# Editing a nanobody against a DNA methyltransferase domain

The target is a gammaproteobacterial protein of the 6-O-methylguanine DNA methyltransferase DNA binding domain subfamily, possibly one domain of a longer chain.

Target sequence: MVAVELKQMIWQIVALIPEGKVATYGQVAKLCGYPGYARYVGQTLKQLPKDTLLPWHRVINAKGKIAFPVNTQAFQSQAMRLHDEGVKVIAGSISLKQYAWDGIVSEP

Starting nanobody: EVQLVESGGGLVQAGGSLRLSCAASGSISLNGPNRWYRQAPGKQRELVASILSNGRTNYVDSVKGRFTISRDNAENTLYLQMNSLKPEDTAVYYCWDLQVSPGIRRYWGQGTQVTVSS

Backbone model:
């Protein structure tokens, strides 16, 4: 029950991340009410089907980096999706100062 | 068709209280992320309060301690209790719902006017 509810919470929080912003795995876990579950967030997002509309690409690690190895298609796909939204990815790094989501959806 | 309908707005003197309601119709249940937004004349729409499916709430600083977001799942209704109202709270208030299954959909209400006189 807790694991099923947490997985659904992760999907809901990730869906709240605005275009052009990023969140860390730890931030997503904290917003779900389970600080310290960053690894579970990552595992949950890796299990998403390839055709998902969930914006998993907006979730990065605490160092501001894409968590996939640079030589993988997953890395390239995430970097391209971020770039298409106006997020600058430089050597797998994203400026958290510039692009971090504050945990509040600001829509006009 | 899915509709969100706000009610409970009106004219109130500063220091007064109002309770806004948002009723959902159609096939959606208000059991996921829900929010209240507001838009004052000449300003952009802003977040006021949020509630997650687990009941965790969040508020912007300007309303903390005065406003309370809540949800009644049995009545499929979202609420905003607004106490100690100030003229700067004058705005159209909108409820908002996020659905993540079967696809990602965001629903907005039509809004209810809140006017706080000094």

The site includes helical target residues from Gln8 to Leu16 and Lys30 to Cys32, plus loop residues such as Leu53, Leu54, Ile104 and Val105. Numbering runs sequentially along each chain, without an antibody scheme, and both chains have an Ile104. All structures and binding effects here are computed predictions rather than measurements. Each trial edits the working design, the best so far, and is compared with it.

## L52N

Q: Binder Leu52 in CDR2 rests against target Ile13. What happens when it becomes asparagine?

A: Binding is predicted to diminish sharply. No reliable bound arrangement emerges, but a polar amide is probably a poor partner for the hydrocarbon side chain of Ile13.

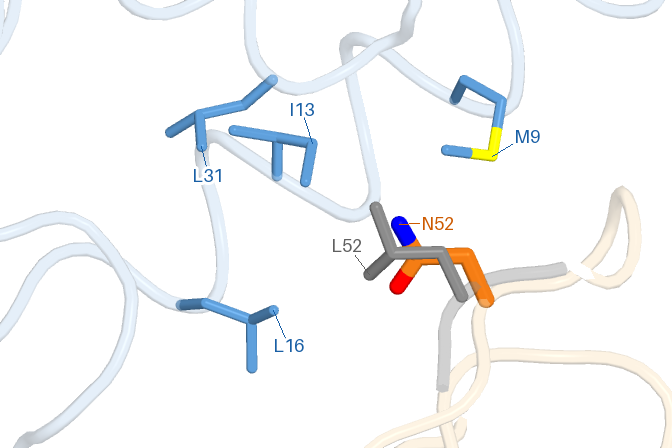
L52N is shown near target Met9, Ile13, Leu16 and Leu31, with the old side chain gray, the new one orange and target residues blue. The close-ups each come from a single predicted structure, whose polar contacts are dashed; the text counts only contacts that most of the models share.

## L98F

Q: In CDR3, binder Leu98 lies against target Ala15 and Leu16. How does phenylalanine fare?

A: It is predicted to diminish binding greatly, and the nanobody's placement becomes uncertain. Both residues are hydrophobic, so the likely trouble is fitting a larger, rigid ring against the helix.

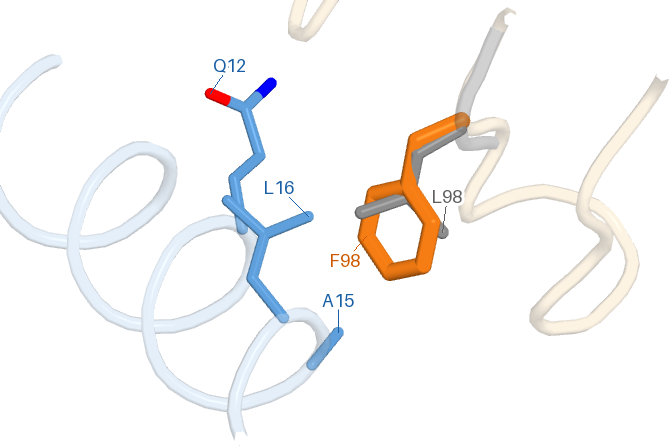
L98F is laid onto the earlier pose beside target Gln12, Ala15 and Leu16.

## W96Q

Q: Binder Trp96, also in CDR3, contacts target Leu16. What does glutamine do here?

A: Predicted binding falls steeply. There is no dependable complex to inspect, though a smaller, polar side chain presumably cannot cover Leu16 as the broad indole ring does.

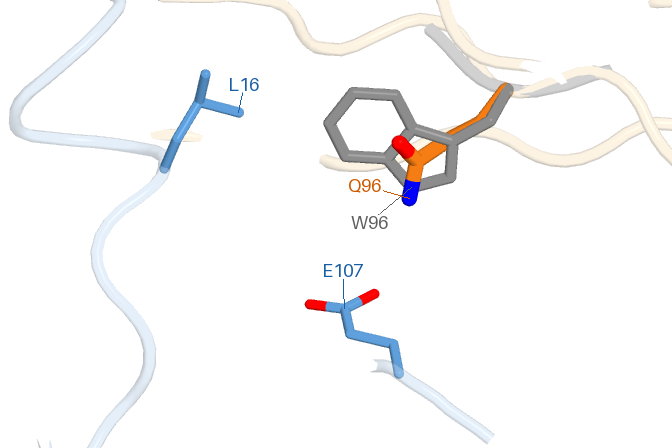
W96Q is overlaid on the earlier pose with target Leu16 and Glu107.

## I104V

Q: The binder's Ile104, in CDR3, meets target loop residues Leu53 and Leu54. What if it is shortened to valine?

A: Predicted binding is about the same, and isoleucine stays. Valine keeps target Leu54 and trades Leu53 for Ala15, so one small hydrophobic contact may make up for another.

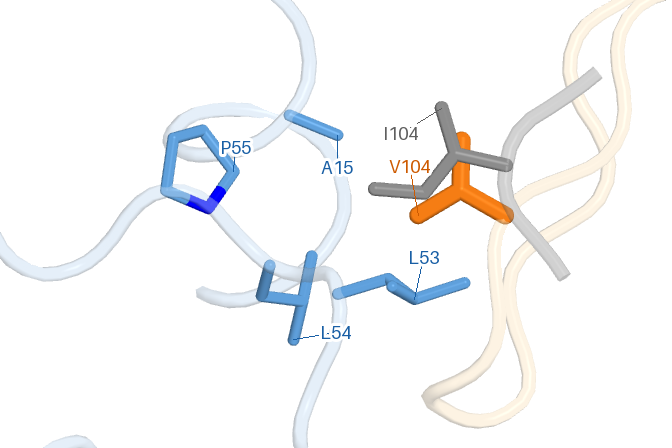
I104V appears with target Ala15, Leu53, Leu54 and Pro55.

## P33L

Q: Binder Pro33 in CDR1 sits against target Gln12 and Leu16. How does leucine compare?

A: The edit is predicted to diminish binding, and its contacts cannot be assigned with confidence. Proline's compact ring restricts the backbone and may hold the loop in a shape that suits the helix.

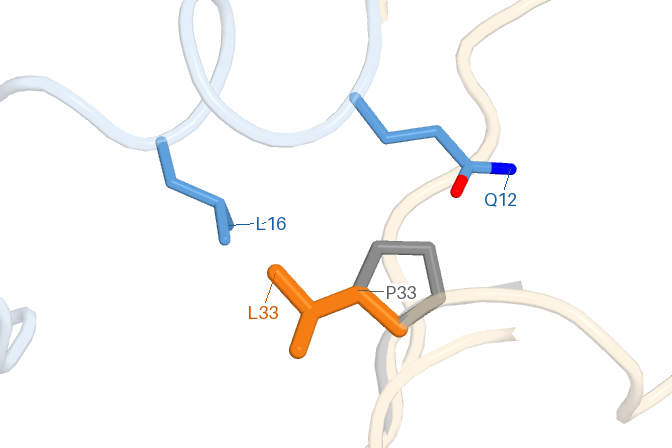
P33L is placed on the earlier pose near target Gln12 and Leu16.

## R56F

Q: Binder Arg56 in CDR2 hydrogen-bonds to the backbone of target Lys30. What follows a change to phenylalanine?

A: Weaker binding is predicted, with no well-defined complex. Phenylalanine's side chain has no hydrogen-bond donor, so losing that backbone link is a plausible cause.

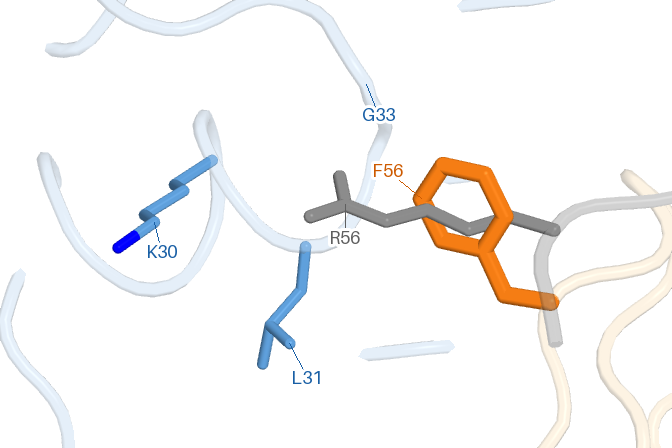
R56F is drawn with target Lys30, Leu31 and Gly33.

## N58D

Q: Binder Asn58 in CDR2 makes no consistent contact with the target. What comes of aspartate?

A: It is predicted to boost binding, and N58D joins the working design. Asp58 lies against target Ile104 and Val105, while binder Arg56 gains contact with target Leu31. No salt bridge to the new charge appears, so the benefit may come from CDR2 settling closer to the target.

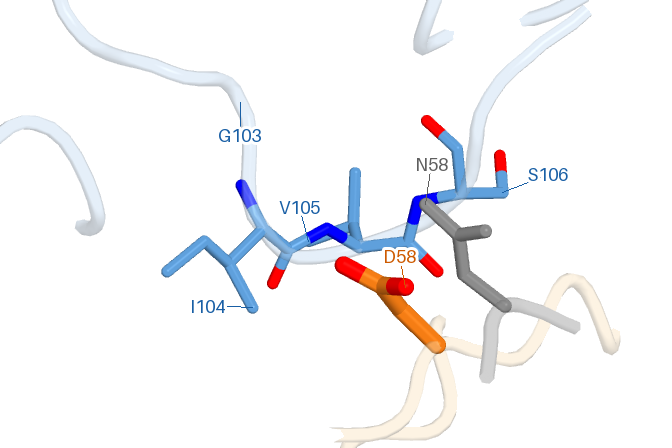
N58D is shown beside target Gly103, Ile104, Val105 and Ser106.

## N31R

Q: Binder Asn31 in CDR1 has no lasting target contact. What does arginine change?

A: Predicted binding holds about level, and the edit is not kept. Arginine finds no steady partner either, probably because this position lies outside the interface.

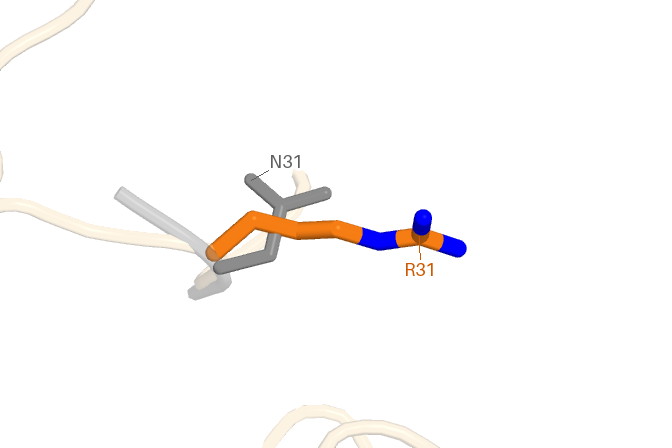
N31R is shown with no target residue near enough to draw.

## S50M

Q: Binder Ser50 in CDR2 only grazes target Ile104 and Val105. How does methionine do?

A: A large drop in binding is predicted, and the complex is no longer placed reliably. Although methionine suits hydrophobic neighbours chemically, there may be room here for only a small side chain.

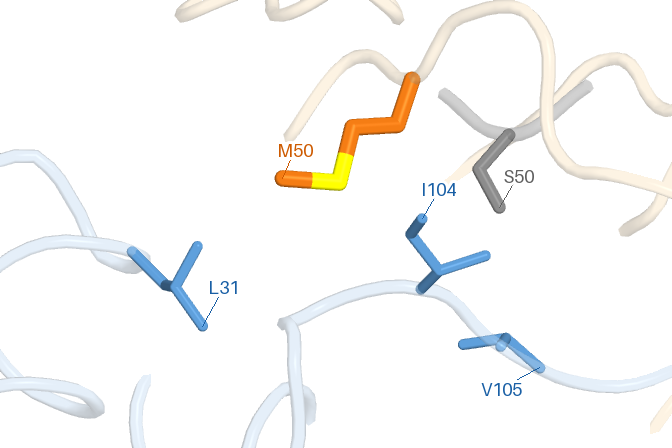
S50M appears among target Leu31, Ile104 and Val105.

## R35P

Q: Binder Arg35 in CDR1 brushes target Leu16 and Ile104. What is the effect of proline?

A: Proline is predicted to diminish binding severely, leaving no trustworthy pose. It removes a long, charged side chain and the backbone amide hydrogen, so it could disturb the nanobody's own structure as well as the interface.

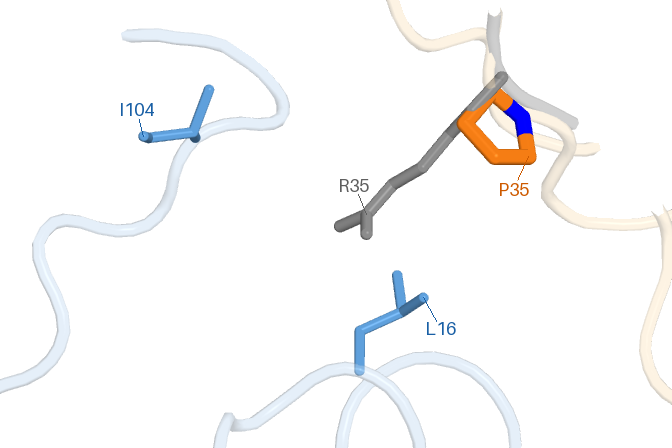
R35P is superimposed on the earlier pose with target Leu16 and Ile104.

## D58L

Q: Binder Asp58 now touches target Ile104 and Val105. What if leucine takes its place?

A: Predicted binding is much diminished, and the bound geometry is unclear. Hydrophobic neighbours do not always call for a hydrophobic residue. This position may be partly exposed to water and better served by a short polar group.

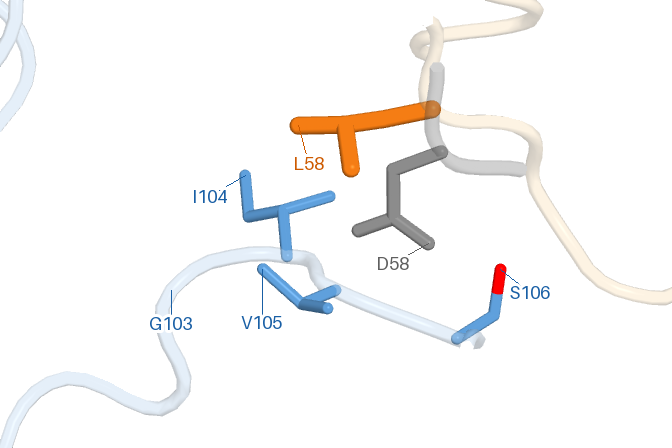
D58L is drawn alongside target Gly103, Ile104, Val105 and Ser106.

## G32R

Q: Binder Gly32 in CDR1 makes marginal contact with target Gln12. How does arginine fare here?

A: It is predicted to diminish binding heavily, with no convincing placement on the target. Arginine may crowd the helix, or the loop may need backbone angles that glycine adopts most easily.

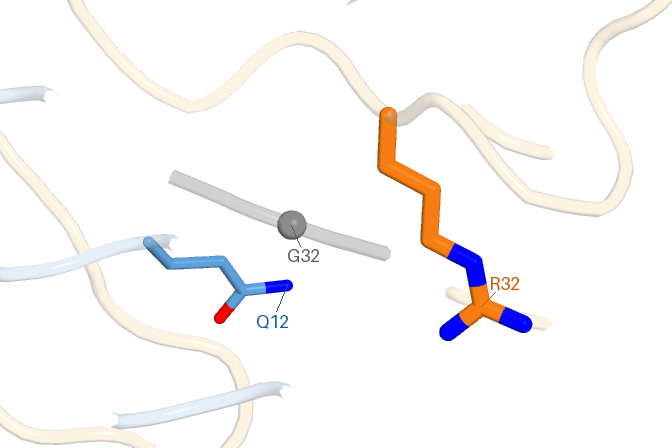
G32R is set onto the earlier pose next to target Gln12.

## S53T

Q: Binder Ser53 in CDR2 hydrogen-bonds to target Gln12. What happens with threonine?

A: The prediction is far weaker binding and an uncertain pose. Threonine retains the hydroxyl, which suggests that its extra methyl group clashes or turns the hydroxyl away from its partner.

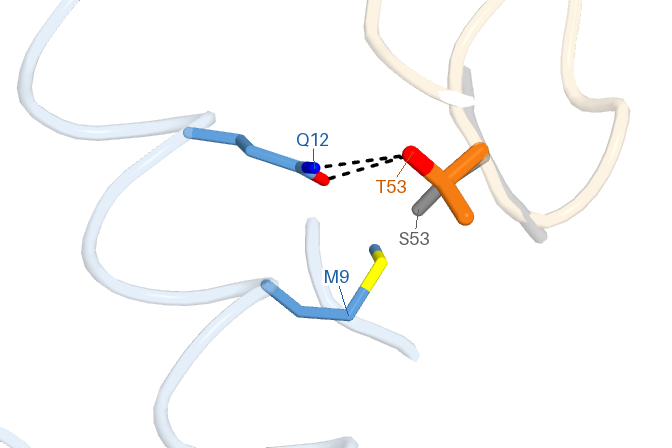
S53T is shown with target Met9 and Gln12.

## Y59V

Q: Binder Tyr59 in CDR2 has no persistent contact with the target. What does valine do?

A: It is predicted to boost binding greatly, and Y59V is carried forward with N58D. Val59 itself only skims target Val105, and the main gains lie elsewhere. Binder Arg35 forms a salt bridge with target Glu107, binder framework residue Leu47 meets that same glutamate, and binder Ser50 hydrogen-bonds to the backbone of target Ile104. Removing the bulky ring may let this stretch of the target settle against the nanobody.

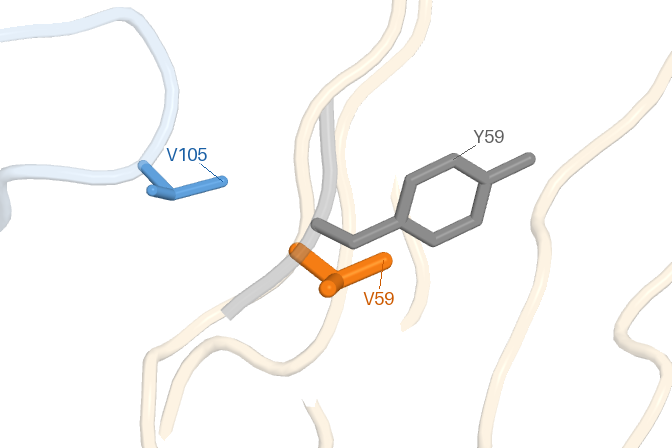
Y59V appears near target Val105.

## P33I

Q: Binder Pro33 still rests on target Gln12 and Leu16. How does isoleucine compare?

A: Binding is predicted to diminish sharply. Ile33 keeps both contacts, and binder Arg35 gains one with target Leu16. However, binder Ser50 and Asn54 lose their hydrogen bonds to the backbone of target Ile104 and Leu31, respectively, and binder Asp58 parts from target Ile104. Together with P33L, this suggests that proline helps position the wider interface.

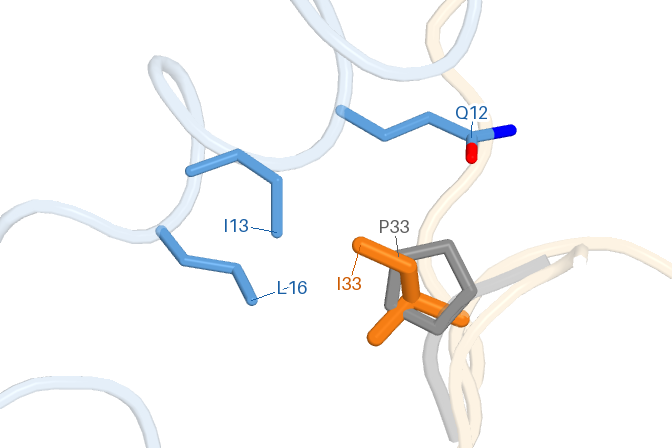
P33I is drawn against target Gln12, Ile13 and Leu16.

## N54L

Q: Binder Asn54 in CDR2 touches target Met9 and hydrogen-bonds to the backbone of target Leu31. What results from leucine?

A: A large loss of binding is predicted. Leu54 still reaches Met9, but the hydrogen bond is gone. Since the side chains are similar in shape, the amide's polar link is probably what matters.

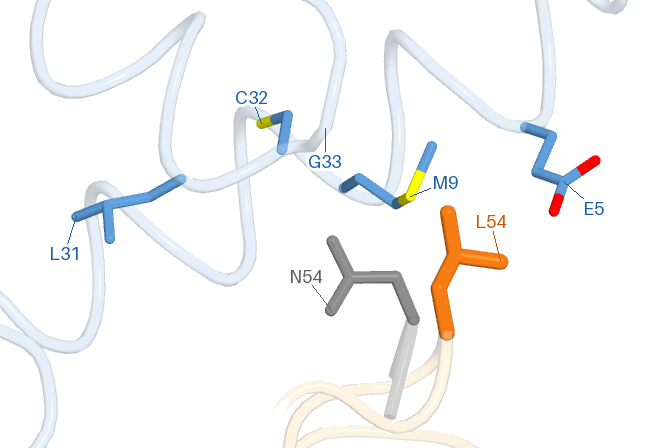
N54L is shown with target Glu5, Met9, Leu31, Cys32 and Gly33.

## D58Q

Q: Binder Asp58 lies beside target Ile104 and Val105. What about glutamine?

A: Glutamine is predicted to diminish binding. It retains both contacts and adds a hydrogen bond to the backbone of target Ile104, so the contacts do not explain the result. Aspartate's advantage over asparagine, leucine and glutamine may reflect its negative charge combined with its short reach.

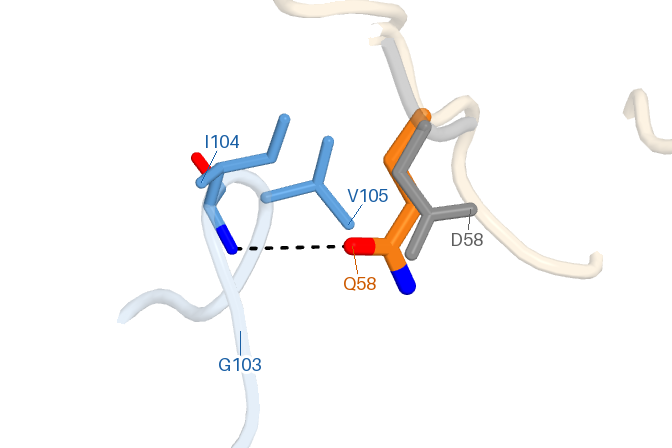
D58Q appears beside target Gly103, Ile104 and Val105.

## L52I

Q: Binder Leu52 now nestles among target Ile13, Leu31 and Ile104. How does its isomer, isoleucine, do?

A: Predicted binding is essentially unchanged, so leucine remains. Ile52 keeps target Ile13 and Ile104 but loses Leu31. Elsewhere, binder Pro102 gains contact with target Trp11, and binder Arg106 loses its hydrogen bond to the backbone of target Ala15. Set beside L52N, this suggests that hydrophobic character matters more here than exact branching.

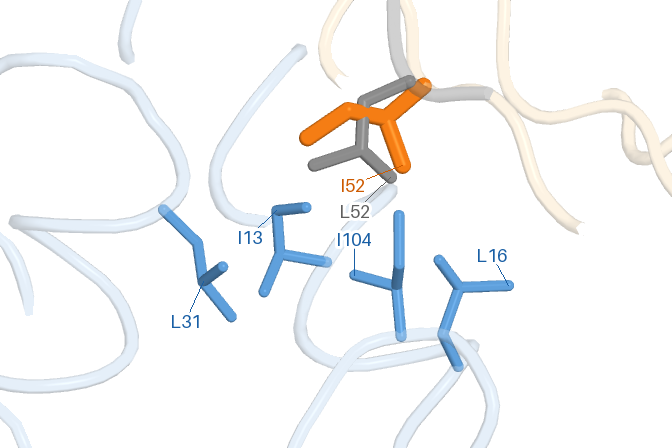
L52I is drawn among target Ile13, Leu16, Leu31 and Ile104.

## I104F

Q: The binder's Ile104 still contacts target Leu53 and Leu54. What happens when it becomes phenylalanine?

A: The edit is predicted to diminish binding. The ring touches both leucines and adds target Ala15, but binder Leu98 loses target Leu16 and binder Arg106 loses its bond to the Ala15 backbone. Since valine is tolerated, the extra bulk probably displaces neighbouring parts of CDR3.

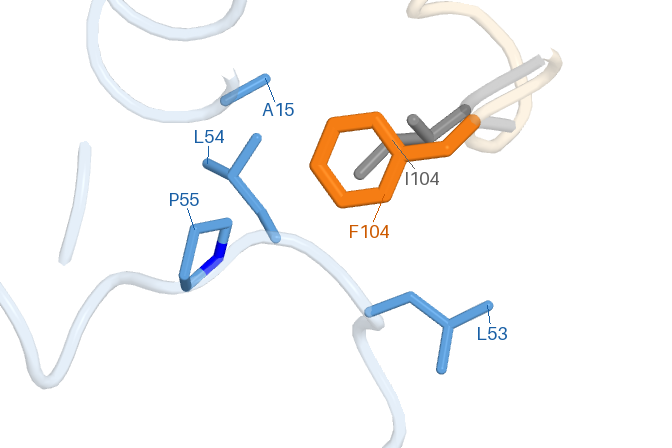
I104F is shown near target Ala15, Leu53, Leu54 and Pro55.

## The final design: N58D/Y59V

The best design overall carries N58D/Y59V. It is predicted to bind far better than the starting nanobody, with moderate confidence in the modelled interface.

Final sequence: EVQLVESGGGLVQAGGSLRLSCAASGSISLNGPNRWYRQAPGKQRELVASILSNGRTDVVDSVKGRFTISRDNAENTLYLQMNSLKPEDTAVYYCWDLQVSPGIRRYWGQGTQVTVSS

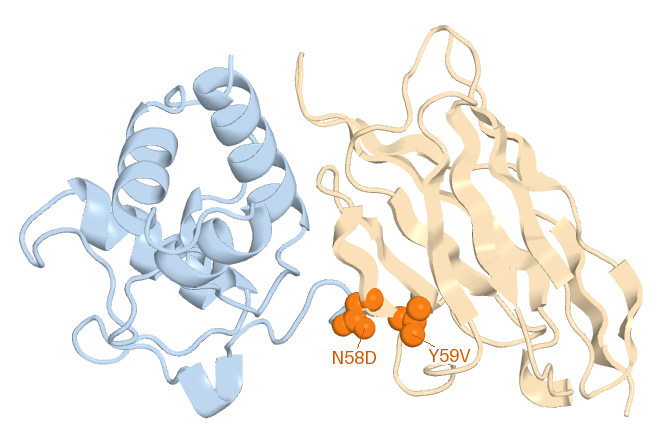
The whole final complex shows the target in pale blue, the binder in pale orange and the N58D/Y59V side chains as orange spheres.

## What this target wants from a binder

The predictions favor hydrophobic side chains of closely matched size on the target's helices. That means leucine or isoleucine at binder position 52 against target Ile13, and binder Pro33, Trp96 and Leu98 around target Leu16. Isoleucine or valine at binder position 104 suits the target loop at Leu54.

Around these, they favor polar links from binder Ser53 to target Gln12, and from binder Asn54 and Arg56 to the target backbone at Leu31 and Lys30. Along target Ile104 to Glu107, the preferred binder has a small Ser50, a positive Arg35 and a short, acidic Asp58, with Val59 apparently helping indirectly.

The predictions disfavor polar amides at binder positions 52 and 96, added bulk at 32, 50, 53, 98 and 104, and hydrophobic replacements at 54, 56 and 58. They also argue against removing proline at 33 or introducing it at 35. An extra local contact does not ensure better predicted binding, so an edit is best judged across the whole interface.